Q: Which surface of the target, a PqqD family protein from Sphingomonadales, does the nanobody cover?

A: A patch of helices beside a strand and a short loop. All structures and binding effects here are computed, and none is an experimental measurement.

Q: The target sequence is MIVTEKCPSAYVETEIDGESVLMKLSDGKFYSLRDSGLAIWTAIDGVRDRDAIVTVVADDYDVAPGDVEADVLAFINSLTDAGLIAERRLS

The starting nanobody, numbered sequentially along its chain, is QVQLQESGGGLVQAGGSLRLSCAASGTIIAIDKTGWYRQAPGKEREFVATIKLFSRKSYADSVKGRFTISRDNAKNTVYLQMNSLKPEDTAVYYCAVGLFKDIPLDYWGQGTQVTVSS

The predicted pose of the binder on its target:
Amino acid sequence: MIVTEKCPSAYVETEIDGESVLMKLSDGKFYSLRDSGLAIWTAIDGVRDRDAIVTVVADDYDVAPGDVEADVLAFINSLTDAGLIAERRLS
Amino acid sequence: QVQLQESGGGLVQAGGSLRLSCAASGTIIAIDKTGWYRQAPGKEREFVATIKLFSRKSYADSVKGRFTISRDNAKNTVYLQMNSLKPEDTAVYYCAVGLFKDIPLDYWGQGTQVTVSS
């Protein structure tokens, strides 16, 4: 089972009025996560795998998992590429 | 870093159509929102259209009903279909990605020229 977890050593996070603002420590860039991006970010808890994240986000938006799966996975891939999250294998 | 490449611009007569493409490559930062913006000579850059995750779209009033934004996740490409073009649509069109509150955004393409003749 491969879970998705945040890399807190890579960024500083501040939550303001339905927004999470991240500053990536390696380059000082800011990321503002709101709405669907925030929903995906919030669902990443180090326990859920990708399928579980898709399911939780789909439930949040009252839609079928297939309607959001491609967007959720692409967003997760983007976060991984930025070094803000990682995947970890559980035994 | 993210690299954005616009294409599909050109010269077209009024009433014509063009489809712009914005292909993203390189290190792709988490992208909730992709937008199209345009700038005519001597004017400020103005909003045209955006697409958010889950296919949520917004348009400037001046293009609503004529322009359509769409996304192909498999190709990392966002499109702007421009129909019923008018001379006032003449501008350099830029795609951009970034934070919701950073319009104009952190990552911009080089721009593609659209010229609409009467």

What does A30P/F54Y do to this binder?

A: The model finds it less likely to bind. Neither it nor the start has a reliable pose, so contacts offer no explanation. The start remains the baseline, the design to beat.

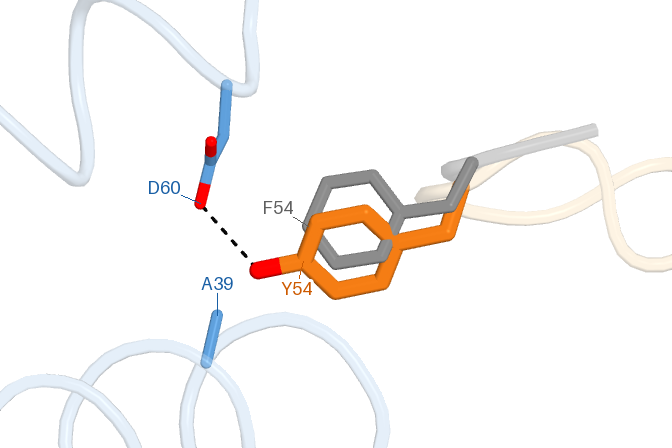
F54Y near target Ala39 and Asp60, with the old side chain gray, the new orange and target residues blue. Here and below, any dashes link polar atoms that lie close in one sampled model; the text counts only contacts that most of the models share.

Q: And L53T/F100D?

A: Predicted binding is less likely. Hydrophobic side chains in CDR2 and CDR3 turn polar, but there is no dependable pose to interpret.

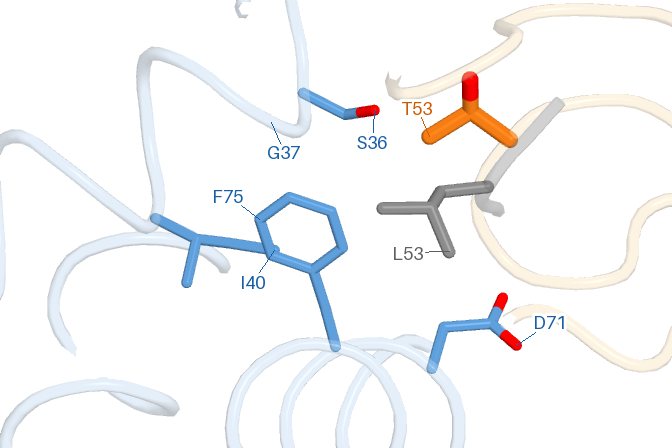
L53T with target Ser36, Ile40 and Phe75.

Q: What about F100L alone?

A: It is about as likely to bind, by the model. Leu100 rests against target Glu19, with no evident benefit, so the baseline stays.

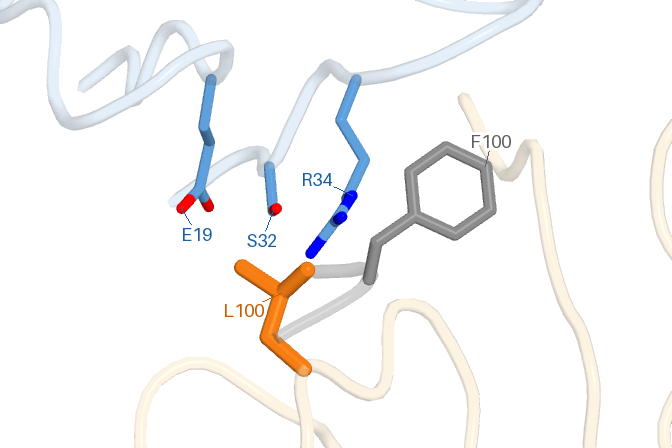
F100L with target Glu19, Ser32 and Arg34.

Q: How does F54I fare?

A: It is predicted less likely to bind. CDR2 trades a ring for a branched chain, but the pose is too uncertain to show why that matters.

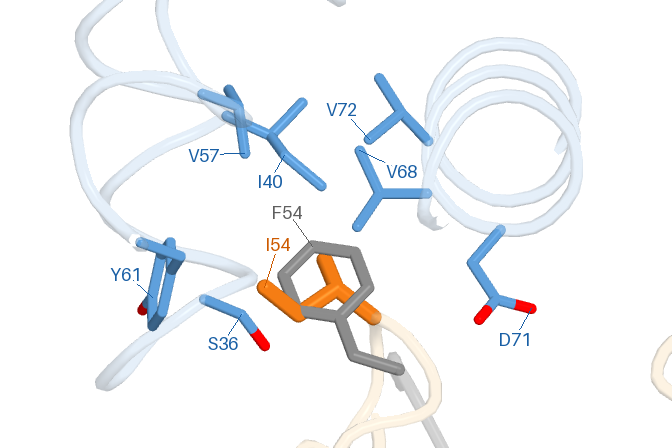
F54I with target Val57, Tyr61 and Val68.

Q: What comes of L53M/F100Y?

A: This variant is more likely to bind, by the model, and becomes the baseline. A defined pose appears, with Met53 against target Ser36, Ile40, Asp71 and Phe75, and Tyr100 against target Ser32. Flexible methionine may fit well between the helices, though either substitution could be responsible.

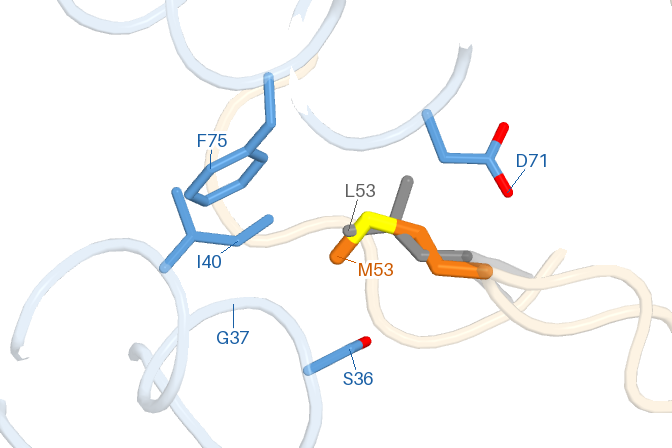
L53M with target Ser36, Ile40, Asp71 and Phe75.

Q: Next, A30I in CDR1?

A: The model rates it less likely to bind. Ala30 sits against target Ser32, and with isoleucine the pose becomes uncertain, perhaps for lack of room.

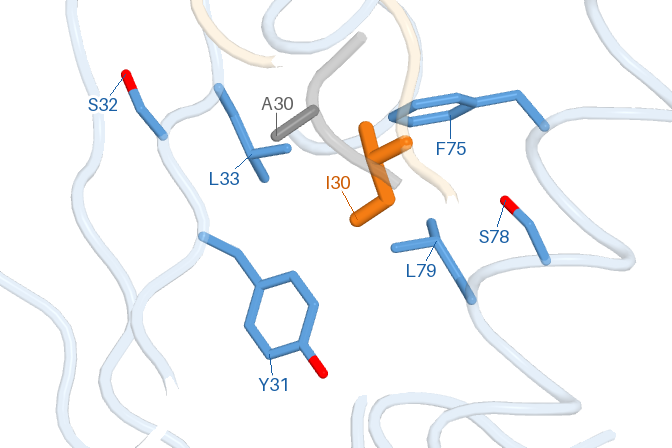
A30I overlaid on the earlier pose, near target Ser32 and Phe75.

Q: And I29L/F54N?

A: Binding is predicted to be far less likely, and no clear pose survives. In the baseline, Ile29 touches target Tyr31, Ser78 and Leu79. Phe54 nestles among target Ser36, Val57, Tyr61, Val68, Asp71 and Val72, its backbone hydrogen-bonding to Asp71. Polar asparagine probably suits that largely hydrophobic pocket poorly, though leucine may contribute.

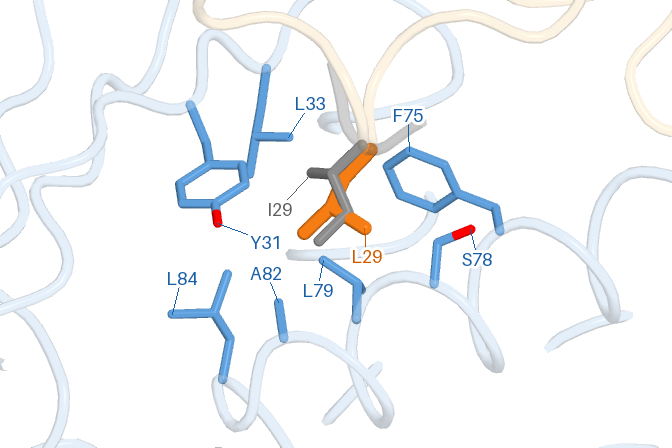
I29L with target Tyr31, Ser78 and Leu79.

Q: What does I29Y/Y100G do?

A: It leaves the nanobody less likely to bind, by the model, with no settled pose. Glycine removes the ring lying against target Ser32, while tyrosine adds bulk where Ile29 meets target Tyr31 and Leu79. Either could be costly.

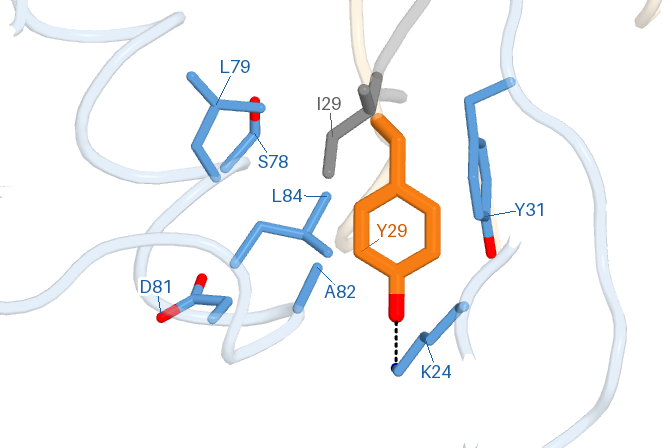
I29Y with target Tyr31, Leu79 and Ala82.

Q: How about I28L/D32F, both in CDR1?

A: The prediction is that it is much less likely to bind, with no trustworthy pose. Ile28 has no consistent contact, and Asp32 lies near target Asp35, so removing that like charge might have helped. The contacts don't explain the loss.

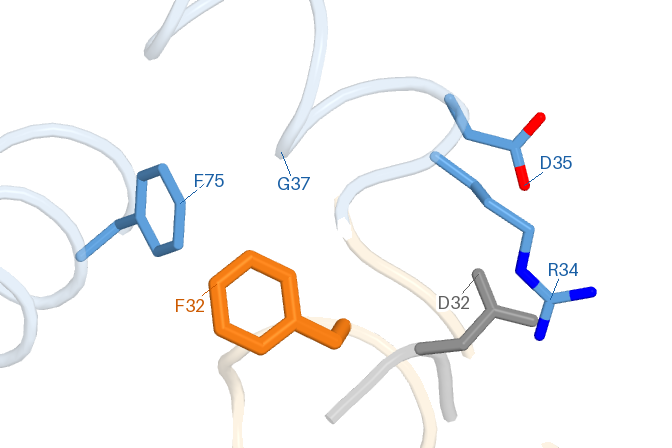
D32F with target Arg34, Asp35 and Phe75.

Q: And Y100W/K101R?

A: More likely to bind, by the model, so both are carried forward. Position 100 shifts from target Ser32 to Phe75, and Arg101 lies against target Tyr31, whereas lysine only grazes target Arg34. Both pairings with aromatic rings plausibly help, even as binder Ile29 draws away from target Ser78 and Leu79.

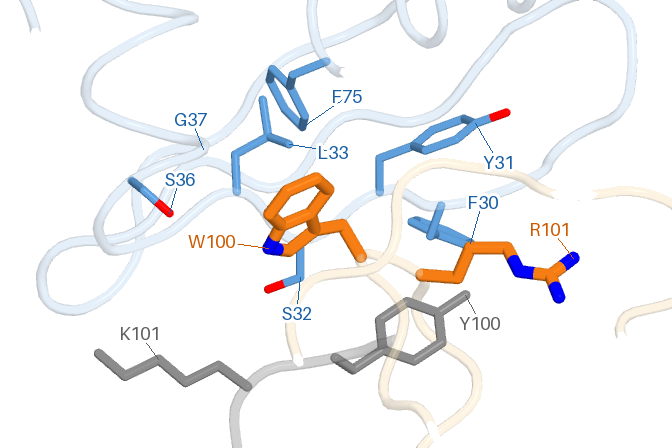
Y100W/K101R with target Tyr31, Ser32 and Phe75.

Q: What happens with I29Y/W100T?

A: The model makes binding less likely. Tyr29 reaches target Tyr31, where isoleucine only brushes Ser78, but Thr100 has no lasting contact. Losing tryptophan's packing on target Phe75 may outweigh the gain.

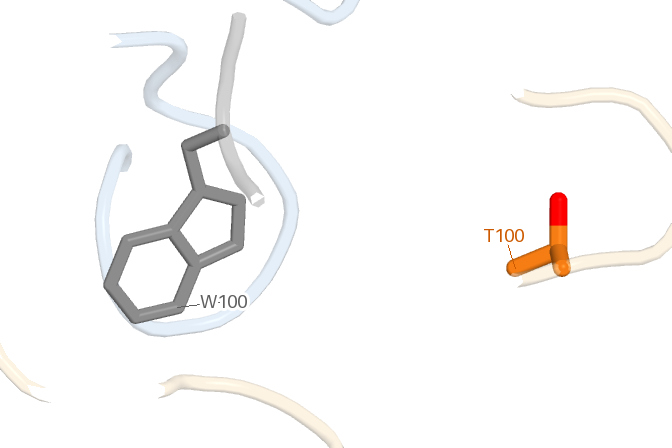
W100T, with no target residue near enough to draw.

Q: And D102W in CDR3?

A: It too is predicted less likely to bind. Asp102 forms a hydrogen bond with target Phe30, backbone to backbone, while tryptophan instead leans on target Ser32. The bulky ring may pull the loop off the strand.

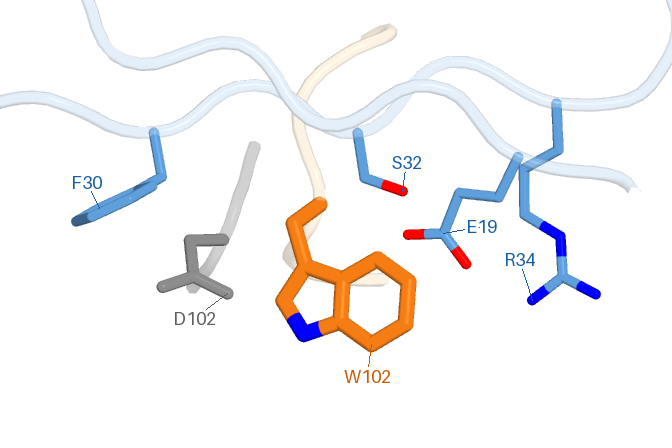
D102W with target Glu19, Phe30 and Ser32.

Q: What of I29L/S55R?

A: By the model, this pair is less likely to bind. Leucine, like isoleucine, just skims target Ser78. Arg55 forms a salt bridge with target Asp67, replacing serine's faint contact with Asp71, so the contacts leave the decline unexplained.

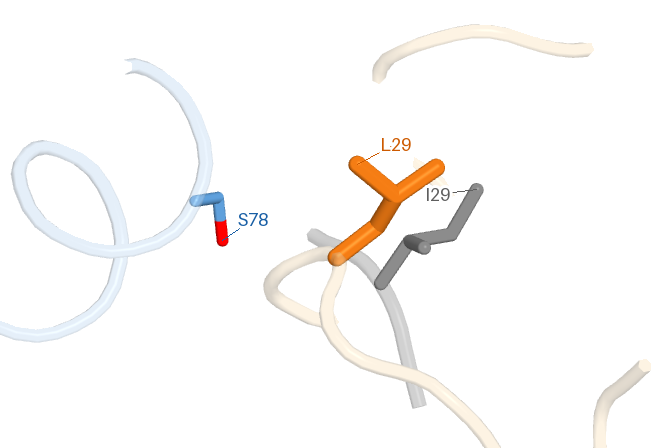
I29L beside target Ser78.

Q: How does I29F/G98R do?

A: It is predicted more likely to bind and becomes the baseline. Phe29 still only skims target Ser78, and Arg98 brings a like charge near target Arg34, where glycine has no stable contact. However, binder Arg101 gains a salt bridge with target Asp81, so the benefit may be indirect.

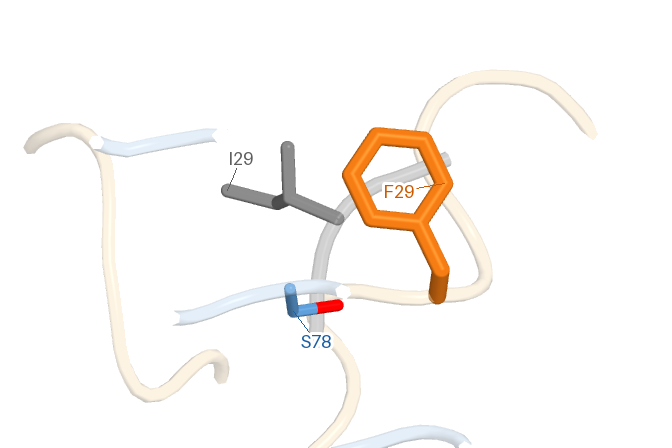
I29F beside target Ser78.

Q: Then F54A/R98L?

A: Far less likely to bind, the model says, and the pose is no longer reliable. Leucine removes the like charge near target Arg34, but alanine cannot fill Phe54's pocket. That vacancy is the likelier cause, though it is not isolated.

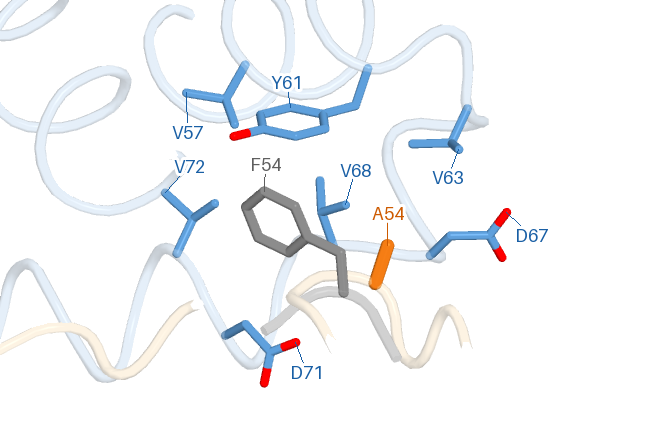
F54A with target Val57, Tyr61, Val68 and Val72.

Q: And F54Y/W100R?

A: Predicted binding becomes much less likely, again without a clear pose. In this baseline, Trp100 lies against target Tyr31, Leu33, Phe75, Ser78 and Leu79, its backbone bonded to that of Ser32. Arginine would put a charge on that mostly nonpolar patch, while Tyr54 would bring a hydroxyl into Phe54's pocket. Either may hurt.

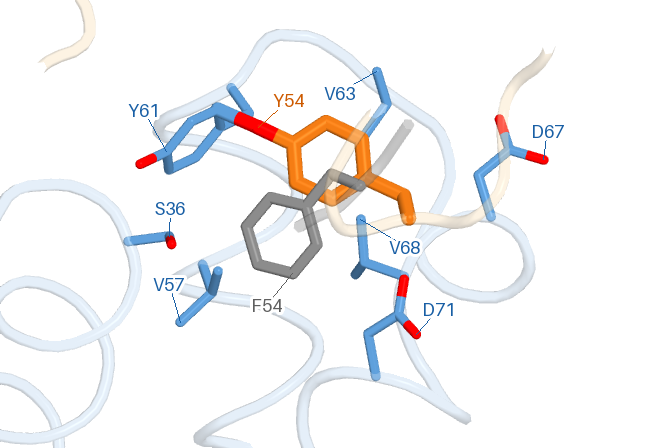
F54Y with target Val57, Tyr61 and Val68.

Q: What does S55N do?

A: It makes the nanobody more likely to bind, by the model, and is kept. Serine and asparagine both make only marginal contact with target Asp71, so contacts don't account for the gain.

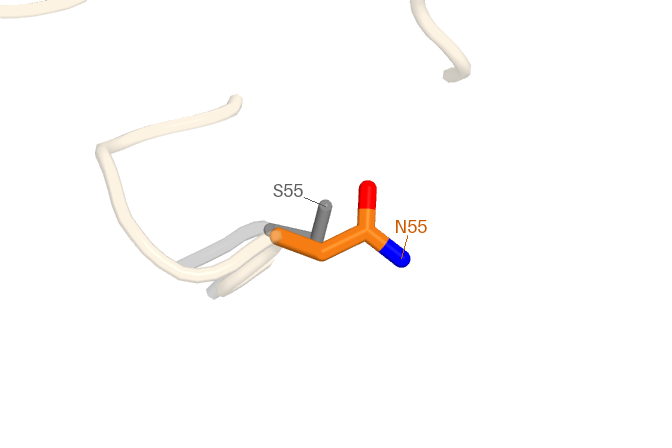
S55N, with no target residue near enough to draw.

Q: And W100Y?

A: The model judges it more likely to bind, and it is kept. Tyr100 retains the backbone bond to target Ser32, packs against Leu33, Arg34, Gly37 and Phe75, and hydrogen-bonds to the backbone of Arg34 and Gly37, presumably through its hydroxyl. Binder Phe29 now settles against target Tyr31, Phe75 and Ser78, perhaps using space tryptophan vacates, while Arg101 loses its bridge to target Asp81.

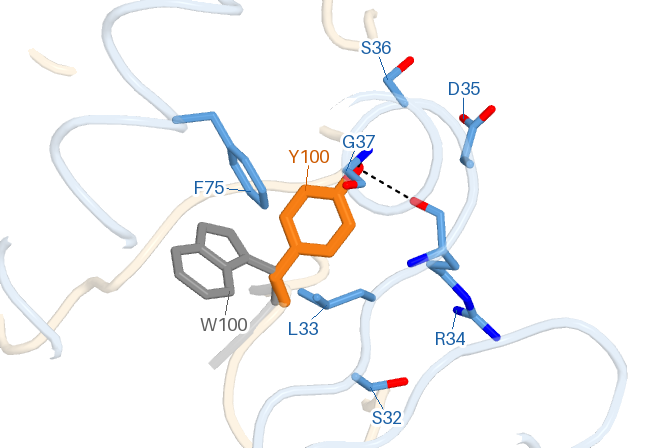
W100Y with target Ser32, Arg34, Gly37 and Phe75.

Q: Which design comes out best overall?

A: The one carrying I29F/L53M/S55N/G98R/F100Y/K101R, which has a well-defined predicted interface and is far more likely to bind than the start, by the model.

Its sequence is QVQLQESGGGLVQAGGSLRLSCAASGTIFAIDKTGWYRQAPGKEREFVATIKMFNRKSYADSVKGRFTISRDNAKNTVYLQMNSLKPEDTAVYYCAVRLYRDIPLDYWGQGTQVTVSS

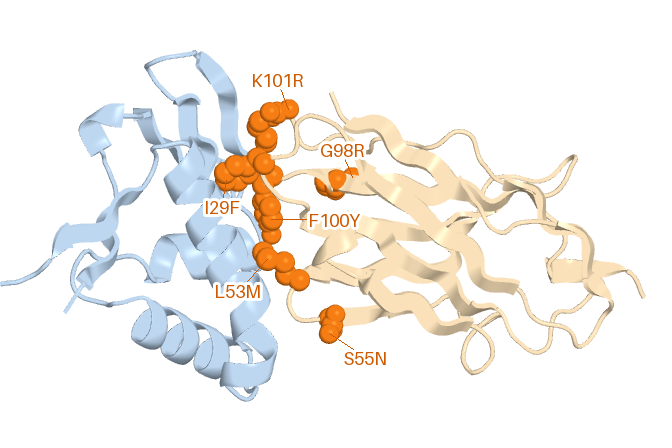
The final complex, with the target pale blue, the binder pale orange and side chains that differ from the start as orange spheres.

Q: So what does this target want from a binder?

A: The predictions favor hydrophobic side chains on its helices: Phe54 in the pocket formed by target Val57, Tyr61, Val68 and Val72, Met53 against Ile40, Phe29 across Tyr31, Phe75, Leu79 and Ala82, and a small Ala30 beside Phe75. Position 100 does best with an aromatic ring, finally a tyrosine that also hydrogen-bonds to the target's backbone.

In the favored design, the backbones of Tyr100 and Asp102 pair with the target's strand at Ser32 and Phe30, and Arg101 rests on Tyr31. Basic side chains meet the target's acids: Lys52 and Arg56 with Asp35, and framework Arg71 with target Asp71, though no variant tests these.

The predictions argue against bulk at binder positions 30 and 102 and against replacing Phe54. Variants with a tiny, small polar or charged residue at 100 also fare worse, although each carries a second substitution.